Antibody Fv design against a DUF2188 domain-containing protein from Devosia

A phenylalanine on a strand of this Devosia DUF2188 domain-containing protein gave the site a hydrophobic landmark, set between an aspartate-bearing loop and a long acidic tail. Nothing was tested at the bench, so all structures and effects on binding described here are model predictions.

Target: MVADHFIVARCDSHWKVSFHGSDQSPFETKEDAIVAAVAEAKLQSAKGREVEVLVQDIDSTFHSAWRSGADDDSDEELATRA

Starting Fv: VH: QVQLVQSGAEVKKPGSSVKVSCKASGGTISRYQISWVRQAPGQGLEWMGWIFSLIGMTNYAQKFQGRVIITADESSNTAYMELNSLKSEDTAVYYCAKPSRRRRGGRIIDTGSAFDIWGQGTMVTVSS VL: DIVLTQTPLSLPVSLGDQASISCRSSQSIVDEDGDYLIHWYLQKPGQSPKLLIYKASNRFSGVPDRFSGSGSGTDFTLKISRVEAEDLGVYFCSQISIDSELTFGAGTKLELK

Predicted starting complex, target first:
Amino acid sequence: MVADHFIVARCDSHWKVSFHGSDQSPFETKEDAIVAAVAEAKLQSAKGREVEVLVQDIDSTFHSAWRSGADDDSDEELATRA
Amino acid sequence: QVQLVQSGAEVKKPGSSVKVSCKASGGTISRYQISWVRQAPGQGLEWMGWIFSLIGMTNYAQKFQGRVIITADESSNTAYMELNSLKSEDTAVYYCAKPSRRRRGGRIIDTGSAFDIWGQGTMVTVSS
Amino acid sequence: DIVLTQTPLSLPVSLGDQASISCRSSQSIVDEDGDYLIHWYLQKPGQSPKLLIYKASNRFSGVPDRFSGSGSGTDFTLKISRVEAEDLGVYFCSQISIDSELTFGAGTKLELK
């Protein structure tokens, strides 16, 4: 089984959080959607699930906003900027 | 430290297909949004599509919709681009490339969609 | 469709000159943080493109400070304060649309007079 993902993506003029194919009520801002997704991901992690919050940006790229059990050094090449 | 290494040059006949590989080292390919970009001799750059295999998403440029298939194999840490129904105008160097993405409090703080890592390129020649 | 128009297509210079390369987009696109989605690459002969400037004005790691990017709206500029031999090659701008279509400019060849 792959790790479970909360997907934060734009839907028209709003933002949606999806988990296991279920959508939450839409959010007006990206920031509010991310906060909600991370809060729920932390609750799932406390139950022992391996979870990650992925956020789609306006340029259609995704980034990881939060991940259970990971430190920041494991987030994509973070430490490579001097 | 992250590198993308592509398969070798290919010569193809019109109407055939080509499948170019892009193997990641120093990282896990499923966590990258891998794009494919081609460049005909003496010409500019042309984006073909991307794959984000961690969540099973692909996106193809309109020009290549129906002819291009982008896949990834996590066990070999390799992405693939297959181009079907080849024509002479498909003669080009094909690159795989990826952006660097960083997380800090839910924000992107790095290159975003800019490609900071490129493969070395694969020449595909389509000739009768 | 987004069209990126680069000018000039060929820019002959002497080493030590200032150089200025323009990229004009048919559409103004910013992300939610207000960053422009214009990026600049240099491609030397026989090499893959290399990232120079991302999001209009941010120098990528290892890029010398003689390179700078600026602009807003639809008009963007890459400047080189003093051209060195290693700067010769073809410069491309790129922009991604909200539809996830990535477009490159046709390129500007920086070459010796």
């Amino acid at each position: 089984m792959v790790a479970d993902h909360f997907i934060v993506a734009r839907c028209d003029s709003h933002w949606k959080v999806s988990f296991h194919g279920s959508d939450q009520s839409p959010f007006e801002t990206k920031e509010d959607a991310i906060v909600a997704a991370v809060a729920e991901a932390k609750l799932q992690s406390a139950k022992g699930r391996e979870v990650e919050v992925l956020v789609q940006d306006i340029d259609s790229t995704f980034h990881s906003a939060w991940r259970s059990g990971a430190d920041d050094d494991s987030d994509e090449e973070l430490a490579t900027r001097a | 430290q992250v590198q993308l290494v592509q398969s070798g040059a290919e010569v193809k006949k019109p109407g055939s297909s080509v499948k170019v590989s892009c193997k990641a080292s120093g990282g896990t390919i499923s966590r990258y949004q891998i794009s494919w970009v081609r460049q005909a001799p003496g010409q500019g750059l042309e984006w073909m599509g991307w794959i984000f295999s961690l969540i099973g998403m692909t996106n193809y440029a309109q020009k290549f919709q129906g002819r291009v298939i982008i896949t990834a194999d996590e066990s070999s840490n390799t992405a693939y681009m297959e181009l079907n129904s080849l024509k002479s105008e498909d003669t080009a160097v094909y690159y795989c490339a990826k952006p660097s993405r960083r997380r800090r409090g839910g924000r992107i703080i790095d290159t975003g969609s800019a490609f900071d890592i490129w493969g070395q390129g694969t020449m595909v020649t389509v000739s009768s | 469709d987004i069209v990126l128009t680069q000018t000039p297509l060929s820019l002959p210079v002497s080493l030590g000159d200032q150089a200025s390369i323009s990229c004009r987009s048919s559409q103004s696109i910013v992300d939610e943080d207000g960053d422009y989605l214009i990026h600049w690459y240099l491609q030397k002969p026989g090499q893959s493109p290399k990232l120079l400037i991302y999001k209009a004005s941010n120098r990528f790691s290892g890029v010398p400070d003689r390179f700078s990017g600026s602009g807003s709206g639809t008009d963007f500029t890459l400047k080189i304060s003093r051209v060195e031999a290693e700067d010769l090659g073809v410069y491309f701008c790129s922009q991604i649309s909200i539809d996830s279509e990535l477009t490159f400019g046709a390129g500007t060849k920086l070459e010796l007079k």

Numbering is sequential along each chain. Binder residues are labelled HC (heavy chain) or LC (light chain), and unlabelled residues belong to the target.

In the starting model, HC Phe52, Ile55 and Met57 gathered around that phenylalanine, Phe62, and HC Gln33 hydrogen-bonded to the backbone of Ser60 and Phe62. HC Arg31 formed a salt bridge with Glu52, and HC Lys98 formed one with Glu77 in the tail. The light chain lay against Ile58, Asp59 and Ser60. This design was the initial reference. Each step was made from the reference, the best design so far, and compared with it.

The first step, HC R101Y+R102E in CDR-H3, was predicted to diminish binding sharply. HC Arg101 had rested against His63, while HC Arg102 had only grazed the tail from Asp75 to Leu78. The variant could not be placed reliably on the target. Removing positive charge and adding an acid beside an acidic tail was a plausible cause.

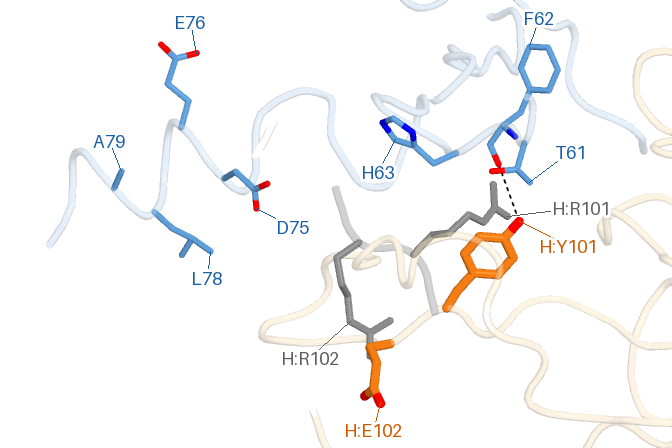
HC R101Y+R102E near Thr61 to His63 and tail residues including Asp75 and Glu76, with old side chains gray, new ones orange and target residues blue. Dashes in these pictures mark polar contacts in a single prediction; the text goes by what most predictions agree on, which may be fewer bonds.

HC R102E alone was expected to hurt, and again the binding geometry was uncertain. Glutamate may have been repelled by Asp75, Glu76 and Glu77. The setback was smaller than with both swaps, suggesting that tyrosine at HC 101 had added a cost of its own.

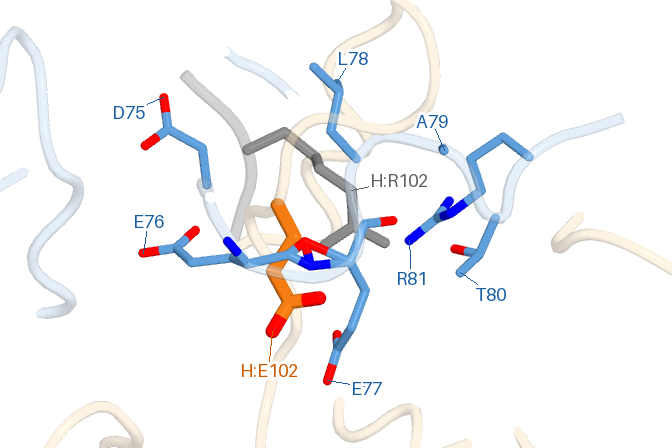
HC R102E, laid onto the earlier design's pose, beside Asp75 to Arg81.

LC D31W in CDR-L1 was computed to be unfavorable. The aspartate had only brushed Ile58, and the tryptophan variant gave no dependable model of the complex, so the contacts offered no explanation.

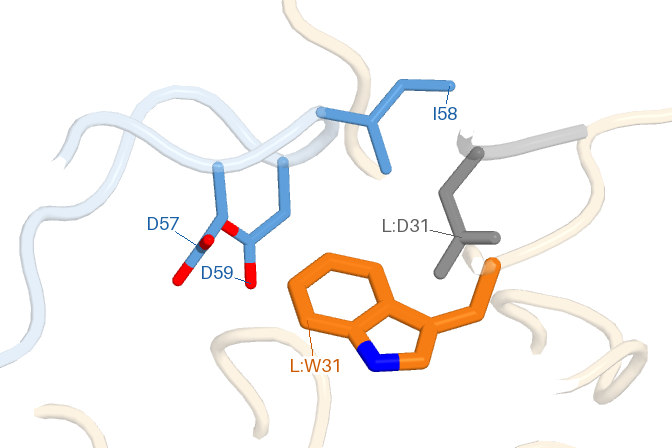
LC D31W with Asp57, Ile58 and Asp59.

HC Y32V in CDR-H1 was expected to enhance affinity greatly, and it became the reference. The tyrosine had scarcely reached Glu77, and valine made no lasting target contact. The gains lay elsewhere: HC Arg101 formed a salt bridge with Asp59 and a hydrogen bond to Thr61, and HC Trp50 bonded to Ser60. Meanwhile LC Ile96 left Asp59 and LC Ser100 let go of Ser60. Removing the bulky ring may have let neighboring loops settle more closely against the target.

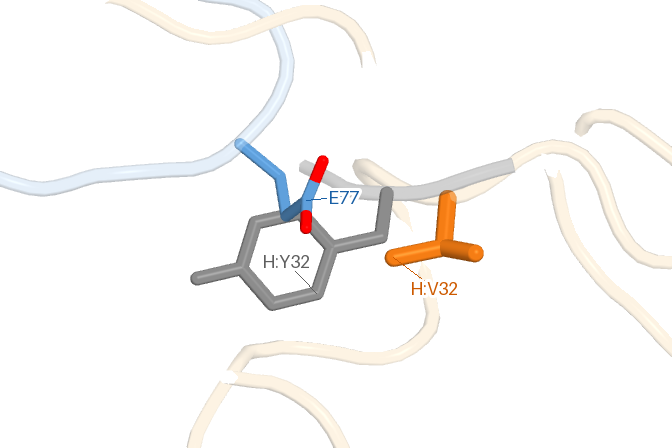
HC Y32V with Glu77.

With valine carried forward, LC D31S was predicted to be deleterious. Serine skimmed Ile58 just as aspartate had. LC Ile96 returned to Asp59, but the bond from HC Trp50 to Ser60 disappeared. Since both a large and a small replacement had fared poorly, LC Asp31 may have helped to shape its own loop.

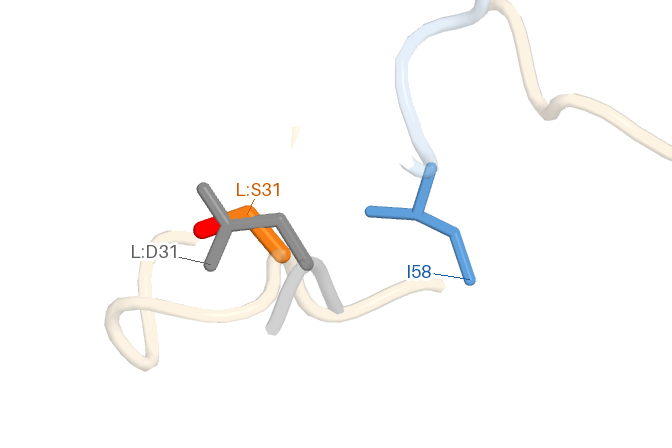
LC D31S with Ile58.

A large drop in affinity was expected from HC R31K+S113D. HC Arg31 had paired with Glu52 despite the nearby positive charge of Arg67, whereas lysine, shorter and lacking the broad guanidinium group, held no stable contact. In CDR-H3, HC Asp113 kept the serine's backbone hydrogen bond and packing with Asp59 but brought like charges together. LC Ile98 also lost its packing on Trp15 and Gln56. Either swap could have been responsible.

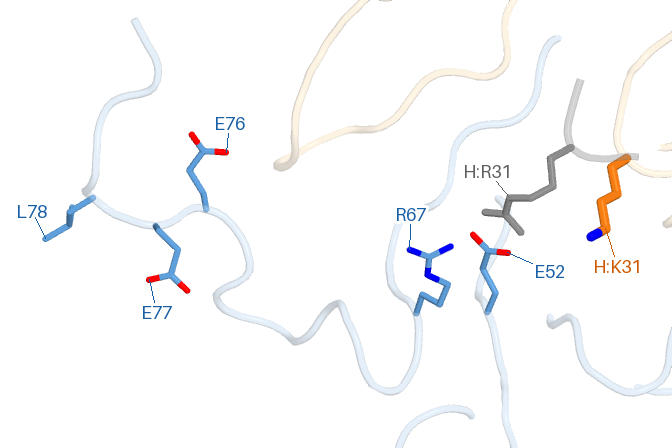
HC R31K with Glu52, Arg67 and Glu76 to Leu78.

HC F52V+R103M was predicted to be roughly neutral, and the reference stood. In CDR-H2, valine still touched Phe62 but no longer reached Leu54. In CDR-H3, methionine gave up the arginine's salt bridge with Asp72 and found no regular partner. The binder shifted, parting HC Arg101 from Asp59 and bringing HC Trp50 onto Phe62, which perhaps compensated for the smaller side chain at HC 52.

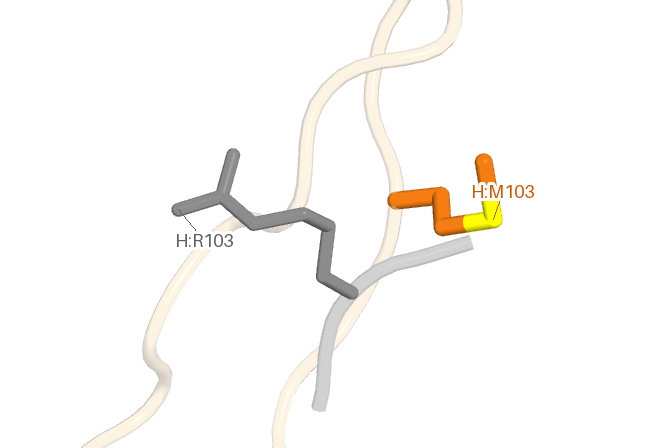
HC R103M, with the old binder laid onto the new pose and no target residue close enough to draw.

The pair HC R102I + LC E32D was expected to reduce affinity. HC Arg102 had lain against Glu77, while isoleucine only grazed Thr80. In CDR-L1, LC Glu32 had formed a salt bridge with Lys30, packed against Asp57 and Ile58, and hydrogen-bonded to the Ile58 backbone. Aspartate, one carbon shorter, kept only the salt bridge. HC Ser113 gained hydrogen bonds to Asp59 and Thr61, but HC Arg101 lost a salt bridge with Asp57. The cost could not be assigned to either swap.

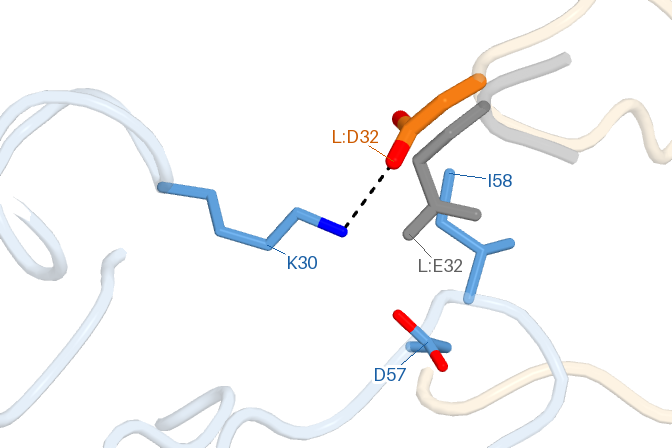
LC E32D with Lys30, Asp57 and Ile58.

HC V32L+R102E was computed to be unfavorable. Leucine reached Glu77, which valine had not, but the new glutamate lost the arginine's contact with that residue. The binder moved, and HC Arg101 came away from Asp57, Asp59 and Thr61. Because HC R102E had already been predicted to hurt by itself, this step said little about leucine.

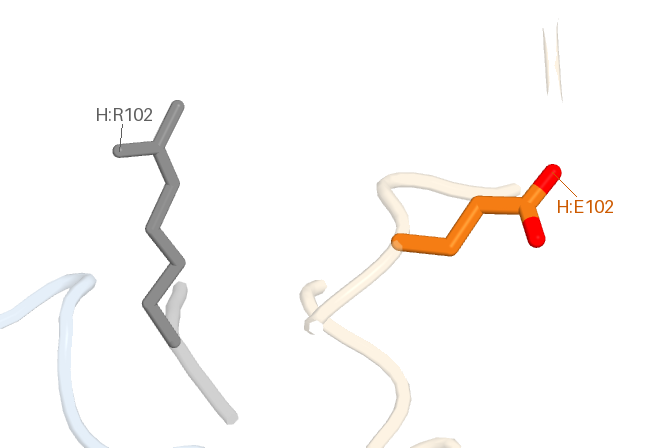
HC R102E, with the old binder laid onto the new pose and no target residue within drawing range.

For HC W50V+R101H, the predicted effect was strongly deleterious. HC Trp50 in CDR-H2 had hydrogen-bonded to Ser60, and HC Arg101 had engaged Asp57, Asp59 and Thr61. No trustworthy arrangement emerged for the variant. A valine side chain cannot donate a hydrogen bond, and histidine is shorter than arginine and mostly uncharged, so both swaps may have weakened the hold on this polar patch.

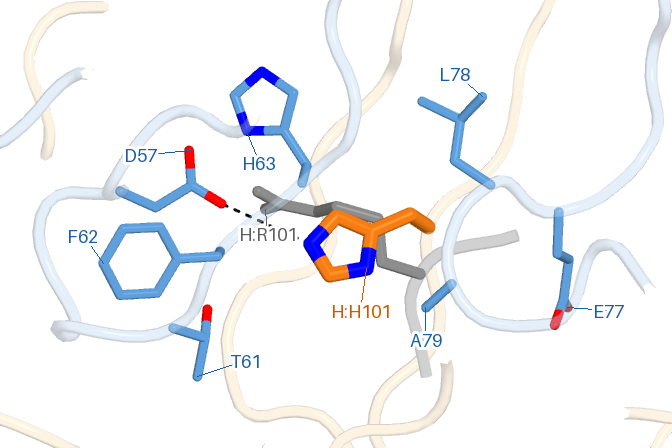
HC R101H with Asp57, Thr61 to His63 and Glu77 to Ala79.

HC R102W was expected to make little difference and was not kept. Tryptophan did not maintain the arginine's packing on Glu77. HC Trp50 also released Ser60, and HC Arg101 released Asp59 and Thr61. The contacts did not explain why these losses cost so little, but HC 102 apparently did not need a positive charge.

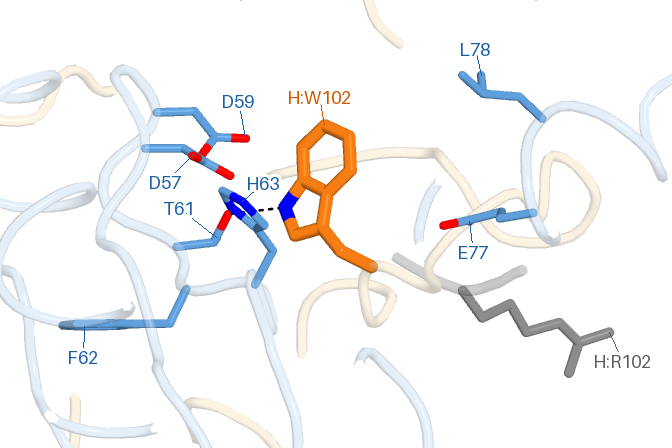
HC R102W with Asp57, Asp59, Thr61 to His63, Glu77 and Leu78.

LC E32Q was predicted to diminish binding. Glutamine replaced the salt bridge to Lys30 with a hydrogen bond and lost the contacts with Asp57 and Ile58. Its length matched glutamate's, so the charge probably mattered, and pairing with Lys30 seemed to outweigh any repulsion from Asp57.

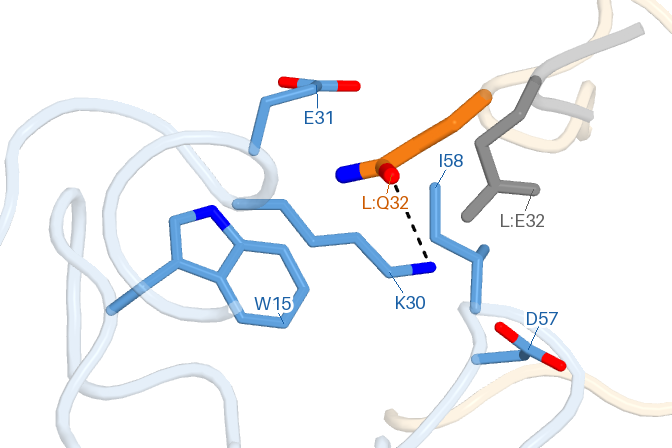
LC E32Q with Trp15, Lys30, Glu31, Asp57 and Ile58.

HC V32M+R102S was predicted to boost binding and became the reference. Methionine reached Glu77, and serine packed there as arginine had. Next to the serine, HC Arg103 gained a hydrogen bond to the Asp72 backbone and a main-chain bond with Glu76. Against this, HC Arg101 came near the like charge of Arg81 and LC Ile98 left Trp15. A flexible side chain at HC 32 and a small one at HC 102 may have let the tail lie closer, though neither swap was tried alone.

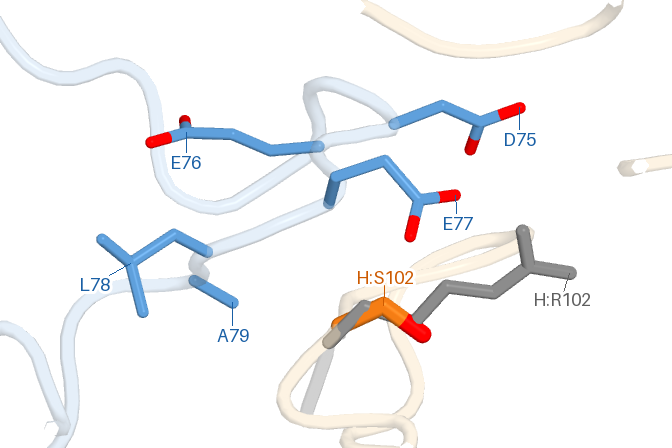
HC R102S with Asp75 to Ala79.

On that background, HC S102E was computed to be highly unfavorable. Glutamate lost the serine's packing on Glu77, HC Arg31 lost a hydrogen bond to the Leu78 backbone, and HC Arg101 separated from Asp57 and Thr61. As before, repulsion from the acidic tail was the likely reason.

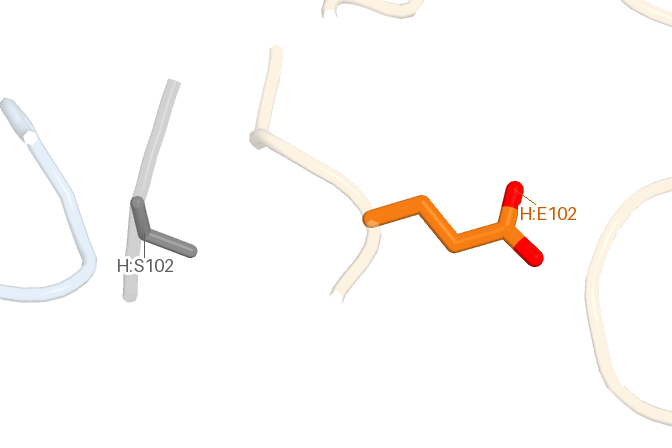
HC S102E, with the old binder laid onto the new pose and no target residue near enough to show.

HC R104F in CDR-H3 was expected to hurt. The arginine had packed on Asp75 and formed a salt bridge with Glu77, whereas phenylalanine lay against Ala65 instead. Hydrogen bonds from HC Arg31 to the Leu78 backbone and from the HC Arg101 main chain to Leu78 and Ala79 also vanished, suggesting that HC Arg104 had helped pin the tail in place.

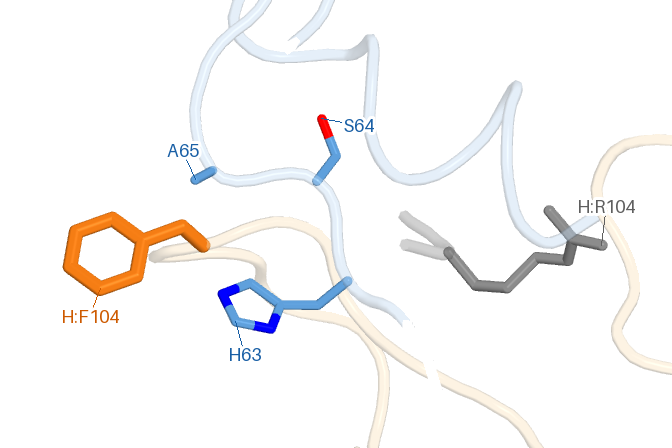
HC R104F, with the old binder laid onto the new pose, beside His63, Ser64 and Ala65.

The best design came from HC V32M+R102S and differed from the start by HC Y32M+R102S. Its interface was modelled with confidence, and it was predicted to bind far better than the starting Fv.

Final Fv: VH: QVQLVQSGAEVKKPGSSVKVSCKASGGTISRMQISWVRQAPGQGLEWMGWIFSLIGMTNYAQKFQGRVIITADESSNTAYMELNSLKSEDTAVYYCAKPSRSRRGGRIIDTGSAFDIWGQGTMVTVSS VL: DIVLTQTPLSLPVSLGDQASISCRSSQSIVDEDGDYLIHWYLQKPGQSPKLLIYKASNRFSGVPDRFSGSGSGTDFTLKISRVEAEDLGVYFCSQISIDSELTFGAGTKLELK

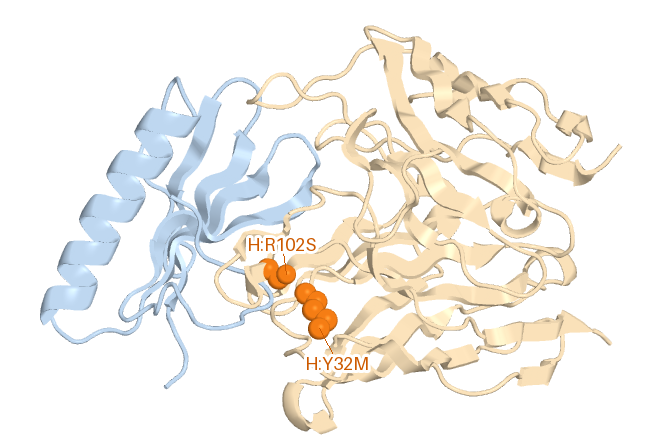
The whole final complex, with the target pale blue, the binder pale orange and side chains that differ from the start as orange spheres.

Overall, the predictions favored hydrophobic cover over Phe62 and its neighbors His5, Ile7 and Leu54, supplied by HC Phe52, Leu54, Ile55 and Met57, with HC Gln33 bonding to the adjacent backbone. Around this patch, the favored design met the target's acids with long basic side chains: HC Arg31 at Glu52 and Glu76, HC Arg101 at Asp57, and HC Lys98 and Arg104 at Glu77. Its acids faced the target's bases, with LC Glu32 at Lys30, LC Asp99 at Arg10 and HC Asp110 at Arg81, while LC Leu37 and Ile98 covered Ile58.

The models preferred valine to tyrosine at HC 32, and preferred methionine there further when it came with serine at HC 102. They favored keeping LC Asp31, LC Glu32 and HC Arg104 and, on the evidence of paired swaps only, HC Arg31, Trp50, Arg101 and Ser113. The choice they most consistently disfavored was glutamate at HC 102, facing the acidic tail.